# Antibody Fv variants against yeast PCC1

The target was EKC/KEOPS complex subunit PCC1 from Saccharomyces cerevisiae.

Target sequence: MTSKREKSLDHTLELKIPFETERQATIATKVLSPDPILKPQDFQVDYSSEKNVMLVQFRSIDDRVLRVGVSSIIDSIKTIVEAMDVLS

Starting Fv, numbered sequentially along each chain: VH: QVQLVQSGAEVKKPGASVKVSCKGSGYTFLDYYMHWVRQAPGQRLEWIGEIIPLLGIIYYNQKFKGRVTLTVDISASTAYMELSSLRSEDTAVYYCARSPLFPHDGFAMDVWGQGTLVTVSS VL: DVVMTQSPLSLPVTPGEPASISCRSSQSLELGEGNTFLNWYLQKPGQSPQLLIYGASNRASGVPDRFSGSGSGTDFTLKISRVEAEDVGVYYCMQNLYLPETFGQGTKVEIK

Predicted starting complex, target first:
């Protein structure tokens, strides 16, 4: 059964995260991709990389969901960056 | 130990600006939001806005948009709040407070500065 | 803005008695699985606010177990099982899900 109307994910944010190497950016993209903390119909995150830059695109139904989702993803990115520093 | 230490009391005239500082110590400054909250005499607490120091992401209470600027100096582990075009109703104690990123402690403001009294009088 | 409404606004108590403070939000404070964006703060006379409860029911570090929080959705309660003299001050509920983040009016707890 379809809901009355598909929710519009029109609240957006884009982050560009530079890494020291292209491989680090690629690895970060893969590690983060599969694990959304919020309902997919409310919040979407798209990861990609170009050169040493990871692009993170957020789309959300409203600002409250966006803020929560962005904060969670920033926390995850910090963890990965810290792990890469230990391994380097 | 974790501390937030704010700059001292200020007396300003209407139309002026004030810049309050908040220095964090005893923790990793980049791991936390910094919030600003004020309390006018006899009134409830009022959230002004917050900044994520790592990426410079800022959320403002729309009530203050255009008059408030939040900044950080990461190397000094210090956050700043500047409020411009001051009015008498801006007389309040201004607090800084940190909170972790979600999901840690649900964004709760777990450490507060001592407060900075800003008095706006003609 | 999400309106946070506390009851009562003034609560005189005798030491050793229980105290209960109600908080109601104009919007649900639930988001995601098991996350409730309701906090309780105590502001003792002449001091900065201090965190007591986060996520509706979790005691902050160093908070005595006589403090407990409960509730979900739009209705929340803070309880003090036996009030002590150092518990006097103004108690605020606060939501941090919607922007702007908003506080209740405060409940002044004082020894009678």
């Amino acid at each position: 059964m379809t809901s009355k109307r598909e929710k519009s994910l029109d609240h957006t944010l884009e982050l560009k995260i530079p890494f020291e190497t292209e491989r680090q950016a690629t690895i970060a993209t893969k590690v983060l991709s599969p694990d959304p903390i919020l309902k997919p119909q409310d919040f979407q995150v798209d990861y990609s990389s170009e050169k040493n830059v990871m692009l993170v695109q957020f789309r959300s139904i409203d600002d409250r969901v966006l803020r929560v989702g962005v904060s969670s993803i920033i926390d995850s990115i910090k963890t990965i960056v810290e792990a890469m520093d230990v391994l380097s | 130990q974790v501390q937030l230490v704010q700059s001292g009391a200020e007396v300003k005239k209407p139309g002026a600006s004030v810049k309050v500082s908040c220095k964090g110590s005893g923790y990793t400054f980049l791991d936390y939001y910094m919030h600003w909250v004020r309390q006018a005499p006899g009134q409830r607490l009022e959230w002004i806005g917050e900044i994520i120091p790592l990426l410079g992401i800022i959320y403002y209470n729309q009530k203050f948009k255009g008059r408030v600027t939040l900044t950080v100096d990461i190397s000094a582990s210090t956050a700043y709040m500047e409020l411009s075009s001051l009015r008498s109703e801006d007389t309040a104690v201004y607090y800084c407070a940190r909170s972790p990123l979600f999901p840690h402690d649900g964004f709760a403001m777990d450490v507060w500065g001592q407060g900075t009294l800003v008095t706006v009088s003609s | 803005d999400v309106v946070m409404t506390q009851s009562p606004l003034s609560l005189p108590v005798t030491p050793g008695e229980p105290a209960s403070i109600s908080c109601r939000s104009s919007q649900s404070l639930e988001l995601g699985e098991g996350n409730t964006f309701l906090n309780w703060y105590l502001q003792k006379p002449g001091q900065s606010p201090q965190l007591l409860i986060y996520g509706a029911s979790n005691r902050a570090s160093g908070v005595p177990d006589r403090f407990s929080g409960s509730g979900s959705g739009t209705d929340f309660t803070l309880k003090i099982s036996r009030v002590e003299a150092e518990d006097v001050g103004v108690y605020y509920c606060m939501q941090n899900l919607y922007l702007p983040e908003t506080f209740g009016q405060g409940t002044k707890v004082e020894i009678k």

All structures and effects described here were predicted computationally, and none was tested by experiment.

## Heavy L54W

After heavy L54W, the binder was predicted to hold the target more tightly than the starting design did. In CDR-H2, leucine had packed only against target K78, whereas tryptophan also reached I17, I74, I77 and V81. Its broad ring probably covered this hydrophobic patch more fully. The mutant became the parent sequence, the best design so far and the basis for further swaps.

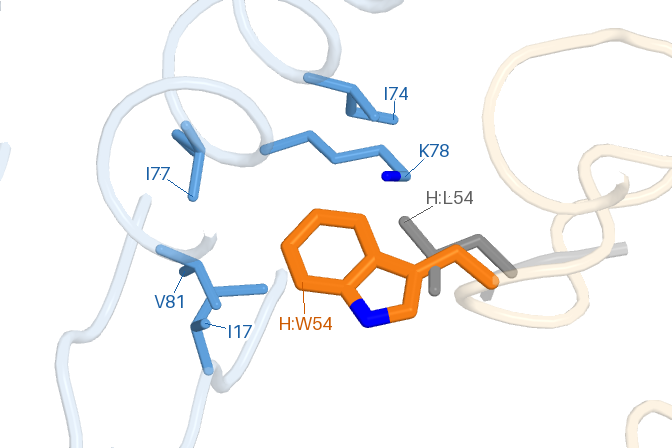
Heavy L54W is shown with the old side chain in gray, the new one in orange, and target I17, I74, I77, K78 and V81 in blue. These views use one predicted model apiece and draw its polar contacts as dashes; the text follows the consensus of the predictions, so the two can differ.

## Heavy L30T and light N35Y

Benchmarked against the parent sequence, the heavy L30T, light N35Y mutant ranked lower for predicted binding and was dropped. Light Y35 in CDR-L1 packed against target I37, which asparagine had only grazed. Heavy T30 in CDR-H1 lost leucine's marginal contact with target K78, and heavy W54 lost target I17, I77 and K78, which may have outweighed the gain.

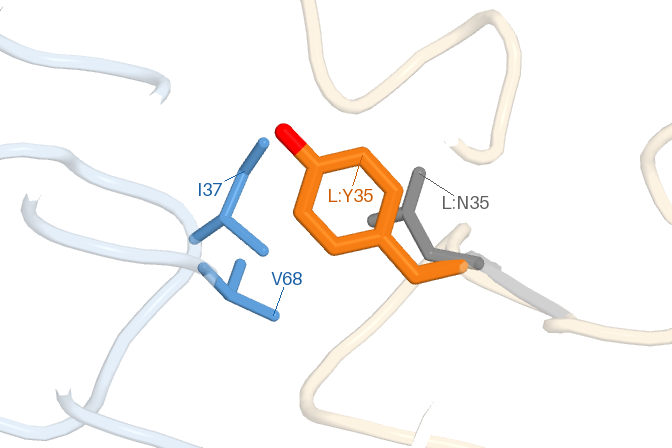
Light N35Y is shown beside target I37 and V68.

## Heavy I57M and Y59E

Versus the parent sequence, the heavy I57M, Y59E mutant was predicted to be a far weaker binder and was discarded. These CDR-H2 positions had packed against target L15 and R67, respectively. The mutant could not be placed reliably on the target, so its contacts offered no explanation.

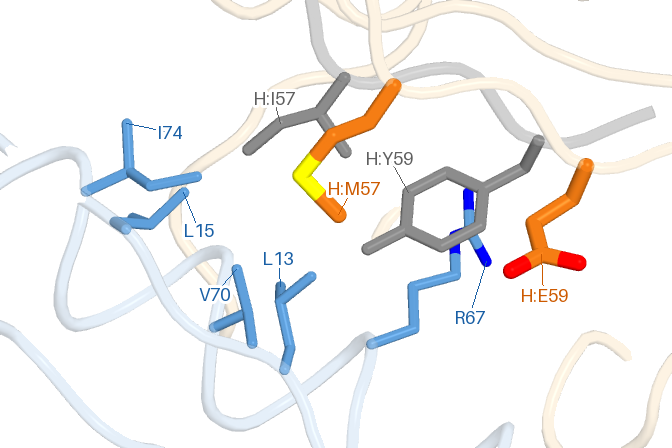
Heavy I57M and Y59E are shown with target L13, L15, R67, V70 and I74.

## Light N35Y and N96G

After light N35Y and N96G, the modelled binder gripped the target more tightly than the parent sequence did. Light Y35 again turned a glancing contact with target I37 into packing, while light G96 in CDR-L3 kept the hydrogen bond to target R67, which needed only its backbone. Both swaps were carried forward, with their separate contributions unresolved.

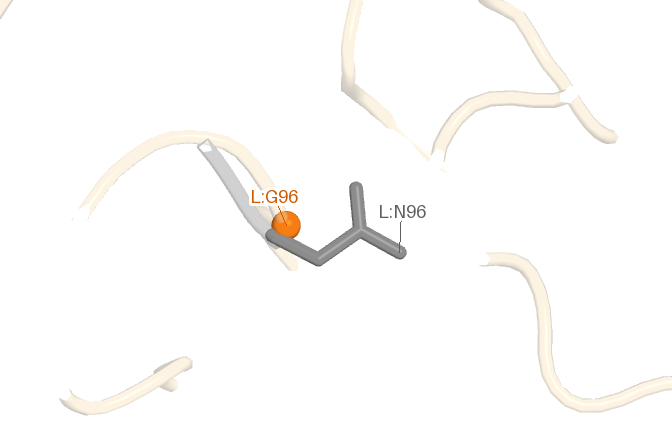
Light N96G is shown with no target residue near enough to draw.

## Heavy L55F and F102R

Against the parent sequence, the heavy L55F, F102R mutant ranked higher for predicted binding, and both swaps were kept. Heavy F55 covered target L15, I17 and I74, as leucine had. In CDR-H3, heavy R102 only brushed target D75, where phenylalanine had packed. Arginine may have suited that acidic neighbourhood, and light Y35 gained a hydrogen bond to target D35, but neither swap could be credited alone.

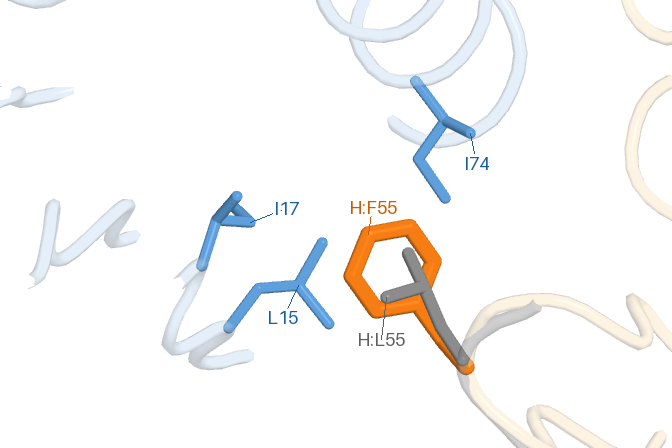
Heavy L55F is shown with target L15, I17 and I74.

## Heavy W54L and H104G

The heavy W54L, H104G mutant was expected to bind about as well as the parent sequence, which was retained. Leucine gave up tryptophan's packing against target I74, I77 and K78, and heavy position 104 had no stable contact before or after. A new backbone hydrogen bond between light E33 and target I37 may have compensated, or tryptophan may have mattered less beside heavy F55.

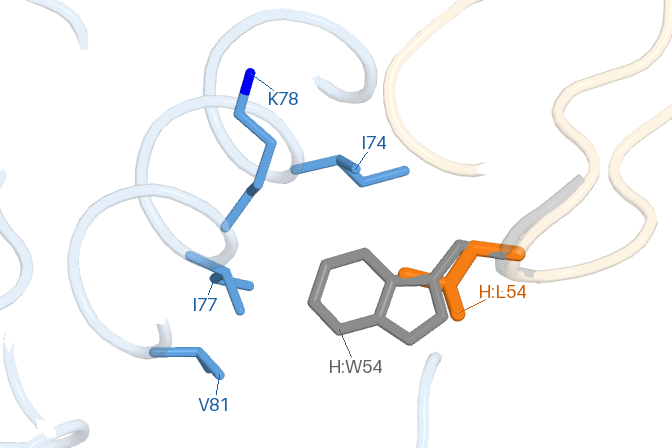
Heavy W54L is shown with target I74, I77, K78 and V81.

## Heavy R102G

After heavy R102G, the binder was predicted to hold on about as tightly as the parent sequence, and the swap was not kept. A backbone hydrogen bond to target S71 replaced arginine's faint contact with target D75. Heavy L101 lost its own bond to that serine, suggesting an even exchange.

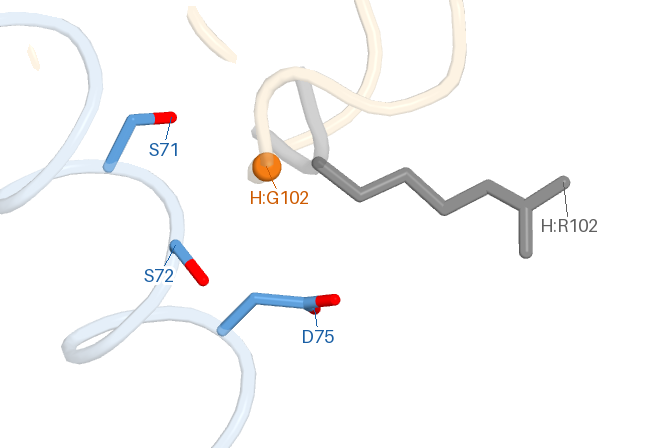
Heavy R102G is shown with target S71, S72 and D75.

## Heavy I52M and F55L

Benchmarked against the parent sequence, the heavy I52M, F55L mutant ranked higher for computed binding. Heavy M52 packed against target I74, which isoleucine had scarcely reached, perhaps because methionine is longer and more flexible. The restored heavy L55 kept target I74 but lacked phenylalanine's contacts with L15 and I17. Light E33 also gained a backbone hydrogen bond to target I37. Both swaps were carried forward.

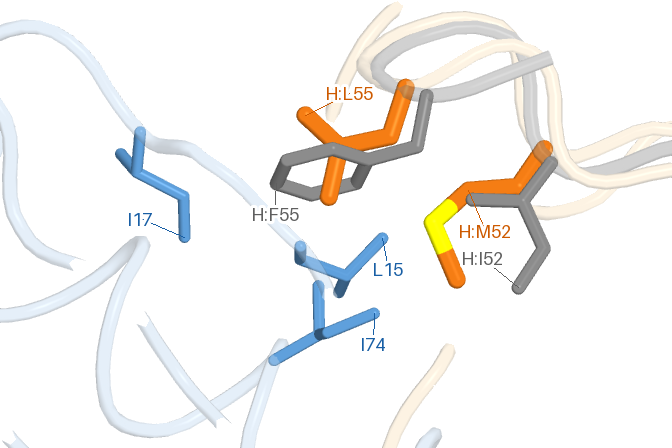
Heavy I52M and F55L are shown with target L15, I17 and I74.

## Heavy Y33N and I57W

Versus the parent sequence, the heavy Y33N, I57W mutant was the weaker predicted binder and was set aside. Heavy N33 lost tyrosine's hydrogen bond and packing with target S71, probably for lack of reach. Heavy W57 lay against target L13 and V70 instead of L15, and heavy M52 lost target I74.

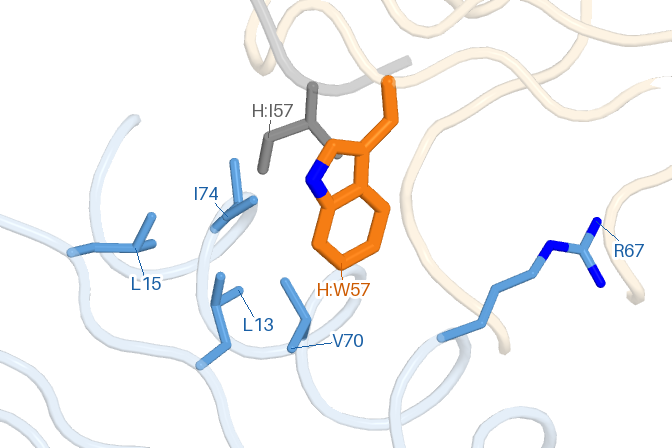
Heavy I57W is shown with target L13, L15, R67, V70 and I74.

## Heavy W54Y

After heavy W54Y, the modelled binder held on slightly more loosely than the parent sequence did. Tyrosine kept target I74 and K78 but missed I17, I77 and V81. The smaller ring apparently covered less of the hydrophobic patch, and tryptophan stayed.

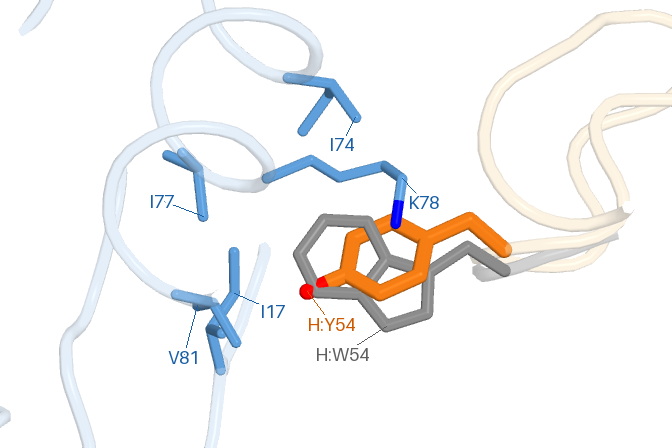
Heavy W54Y is shown with target I17, I74, I77, K78 and V81.

## Heavy D31S and F107G

Compared with the parent sequence, the heavy D31S, F107G mutant ranked lower for predicted binding and was dropped. Serine gave up a salt bridge to target K78 but replaced a close like-charge pairing with target E82 by a hydrogen bond. Glycine removed the CDR-H3 ring that had lain across target R67, V68 and S71, a plausible cost that was not tested alone.

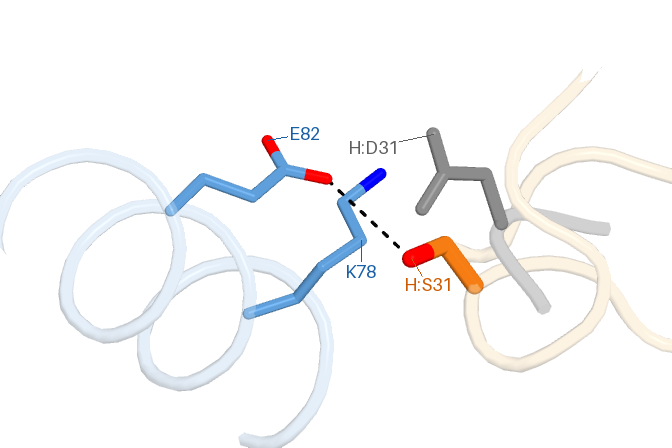
Heavy D31S is shown with target K78 and E82.

## Heavy L101N and P103T

The heavy L101N, P103T mutant was expected to be a weaker binder than the parent sequence, which was retained. Asparagine still hydrogen-bonded to target S71 but lost leucine's packing against D75. Threonine only skimmed target V68 and S72, where proline had packed, and heavy Y33 lost target S71. The two nonpolar residues may have helped seat CDR-H3 against the helix.

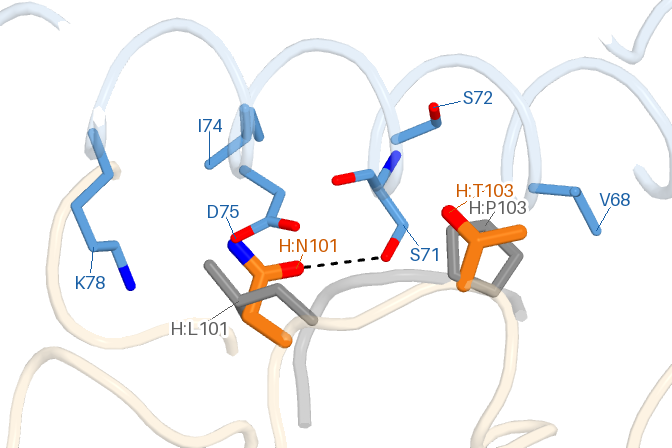
Heavy L101N and P103T are shown with target V68, S71, S72, I74, D75 and K78.

## Heavy D31W and light E33L

After heavy D31W and light E33L, the predicted grip was about as tight as that of the parent sequence, and neither swap was kept. Tryptophan lost the salt bridge to target K78 but packed against K78, V81 and E82 and hydrogen-bonded to E82, possibly an even trade. Light L33 preserved the backbone-to-backbone bond with target I37.

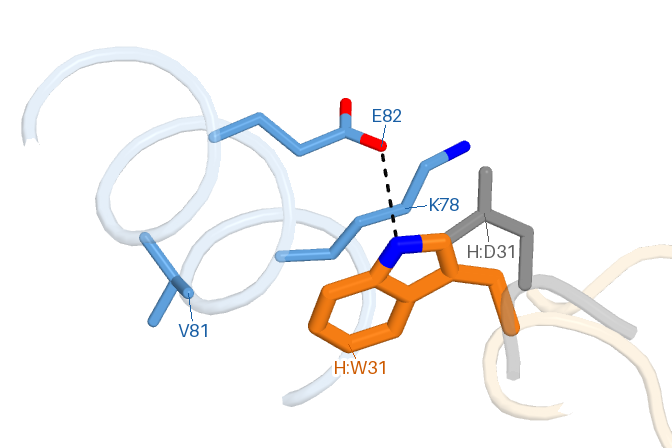
Heavy D31W is shown with target K78, V81 and E82.

## Heavy F107Y and light Y35R

Against the parent sequence, the heavy F107Y, light Y35R mutant ranked lower for computed binding and was discarded. Heavy Y107 kept phenylalanine's packing and added hydrogen bonds to target S71 and the R67 backbone. Light R35 lost tyrosine's contacts with target D35, I37, L38 and V68. A charged side chain may have suited this largely hydrophobic patch poorly, although the swaps were not separated.

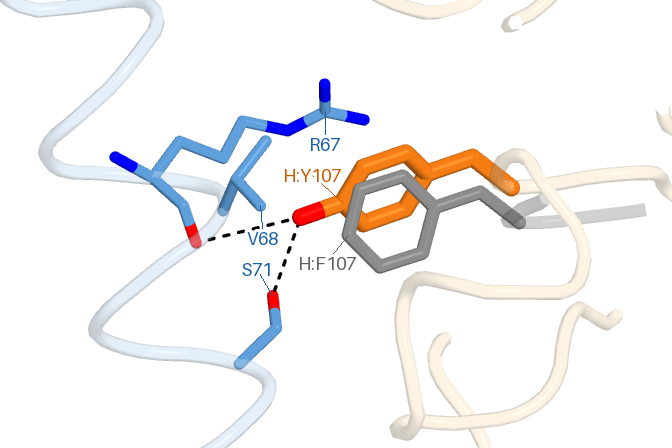
Heavy F107Y is shown with target R67, V68 and S71.

## Heavy L30Q and light Y35M

Versus the parent sequence, the heavy L30Q, light Y35M mutant was predicted to be about as good a binder and was not adopted. Heavy Q30, like leucine, only grazed target K78. Light M35 lost target D35 and L38 but kept I37 and V68, suggesting that nonpolar packing mattered more here than tyrosine's hydrogen bond.

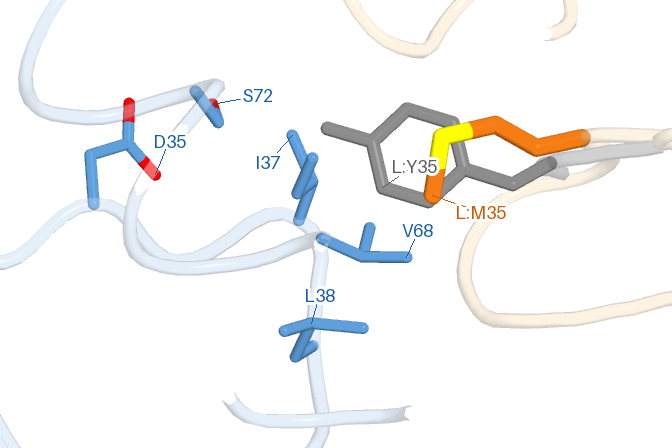
Light Y35M is shown with target D35, I37, L38, V68 and S72.

## Heavy R102G in the M52, L55 background

After heavy R102G, the modelled binder again held on about as tightly as the parent sequence, which stayed unchanged. Arginine's slight contact with target D75 disappeared, and the backbone hydrogen bond to target S71 once more moved from heavy L101 to G102.

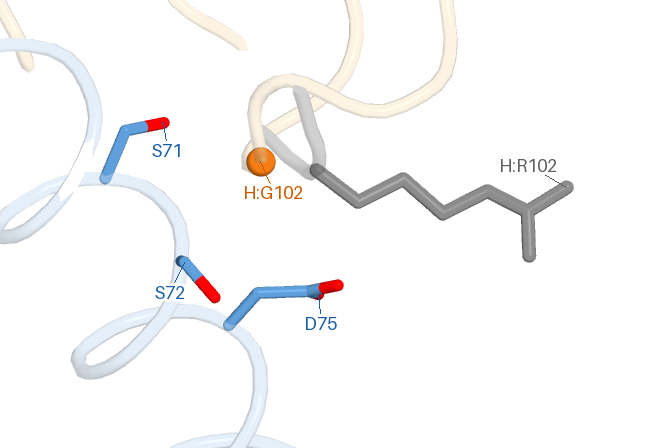
Heavy R102G is shown beside target S71, S72 and D75.

## Final design and target preferences

The best design carried heavy I52M, L54W and F102R with light N35Y and N96G. It ranked far above the start for predicted binding, and its interface was modelled with confidence.

Final sequence: VH: QVQLVQSGAEVKKPGASVKVSCKGSGYTFLDYYMHWVRQAPGQRLEWIGEIMPWLGIIYYNQKFKGRVTLTVDISASTAYMELSSLRSEDTAVYYCARSPLRPHDGFAMDVWGQGTLVTVSS VL: DVVMTQSPLSLPVTPGEPASISCRSSQSLELGEGYTFLNWYLQKPGQSPQLLIYGASNRASGVPDRFSGSGSGTDFTLKISRVEAEDVGVYYCMQGLYLPETFGQGTKVEIK

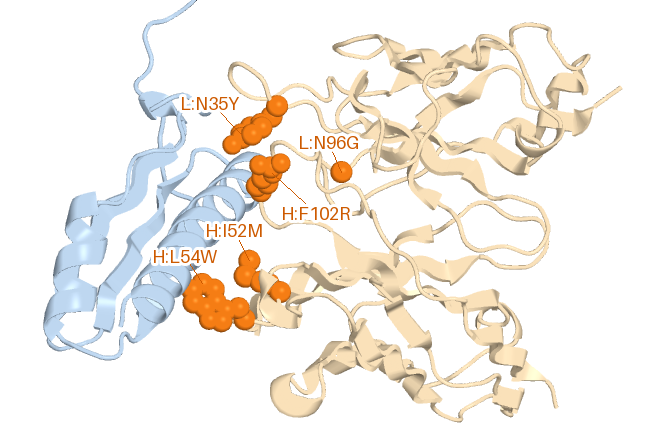
The final complex is shown with the target in pale blue, the binder in pale orange, and side chains that differ from the start as orange spheres.

The predictions favored hydrophobic coverage around target I74, with tryptophan at heavy 54 supported by nonpolar residues at heavy 52 and 55. Heavy Y33, L101, P103 and F107 covered the helix around target V68 and S71, while tyrosine or methionine at light 35 suited target I37 and V68. Heavy E50 and light E101 formed salt bridges with target R67 but were never varied. Heavy 102 tolerated glycine, and heavy 31 and light 33 together tolerated tryptophan and leucine.

The predictions disfavored mutants that removed the rings at heavy 33 or 107, made heavy 101 and 103 polar, or put arginine at light 35, and above all the pairing of heavy I57M with Y59E. Each of these came from a double swap, so the cautions apply most firmly to the combinations tried.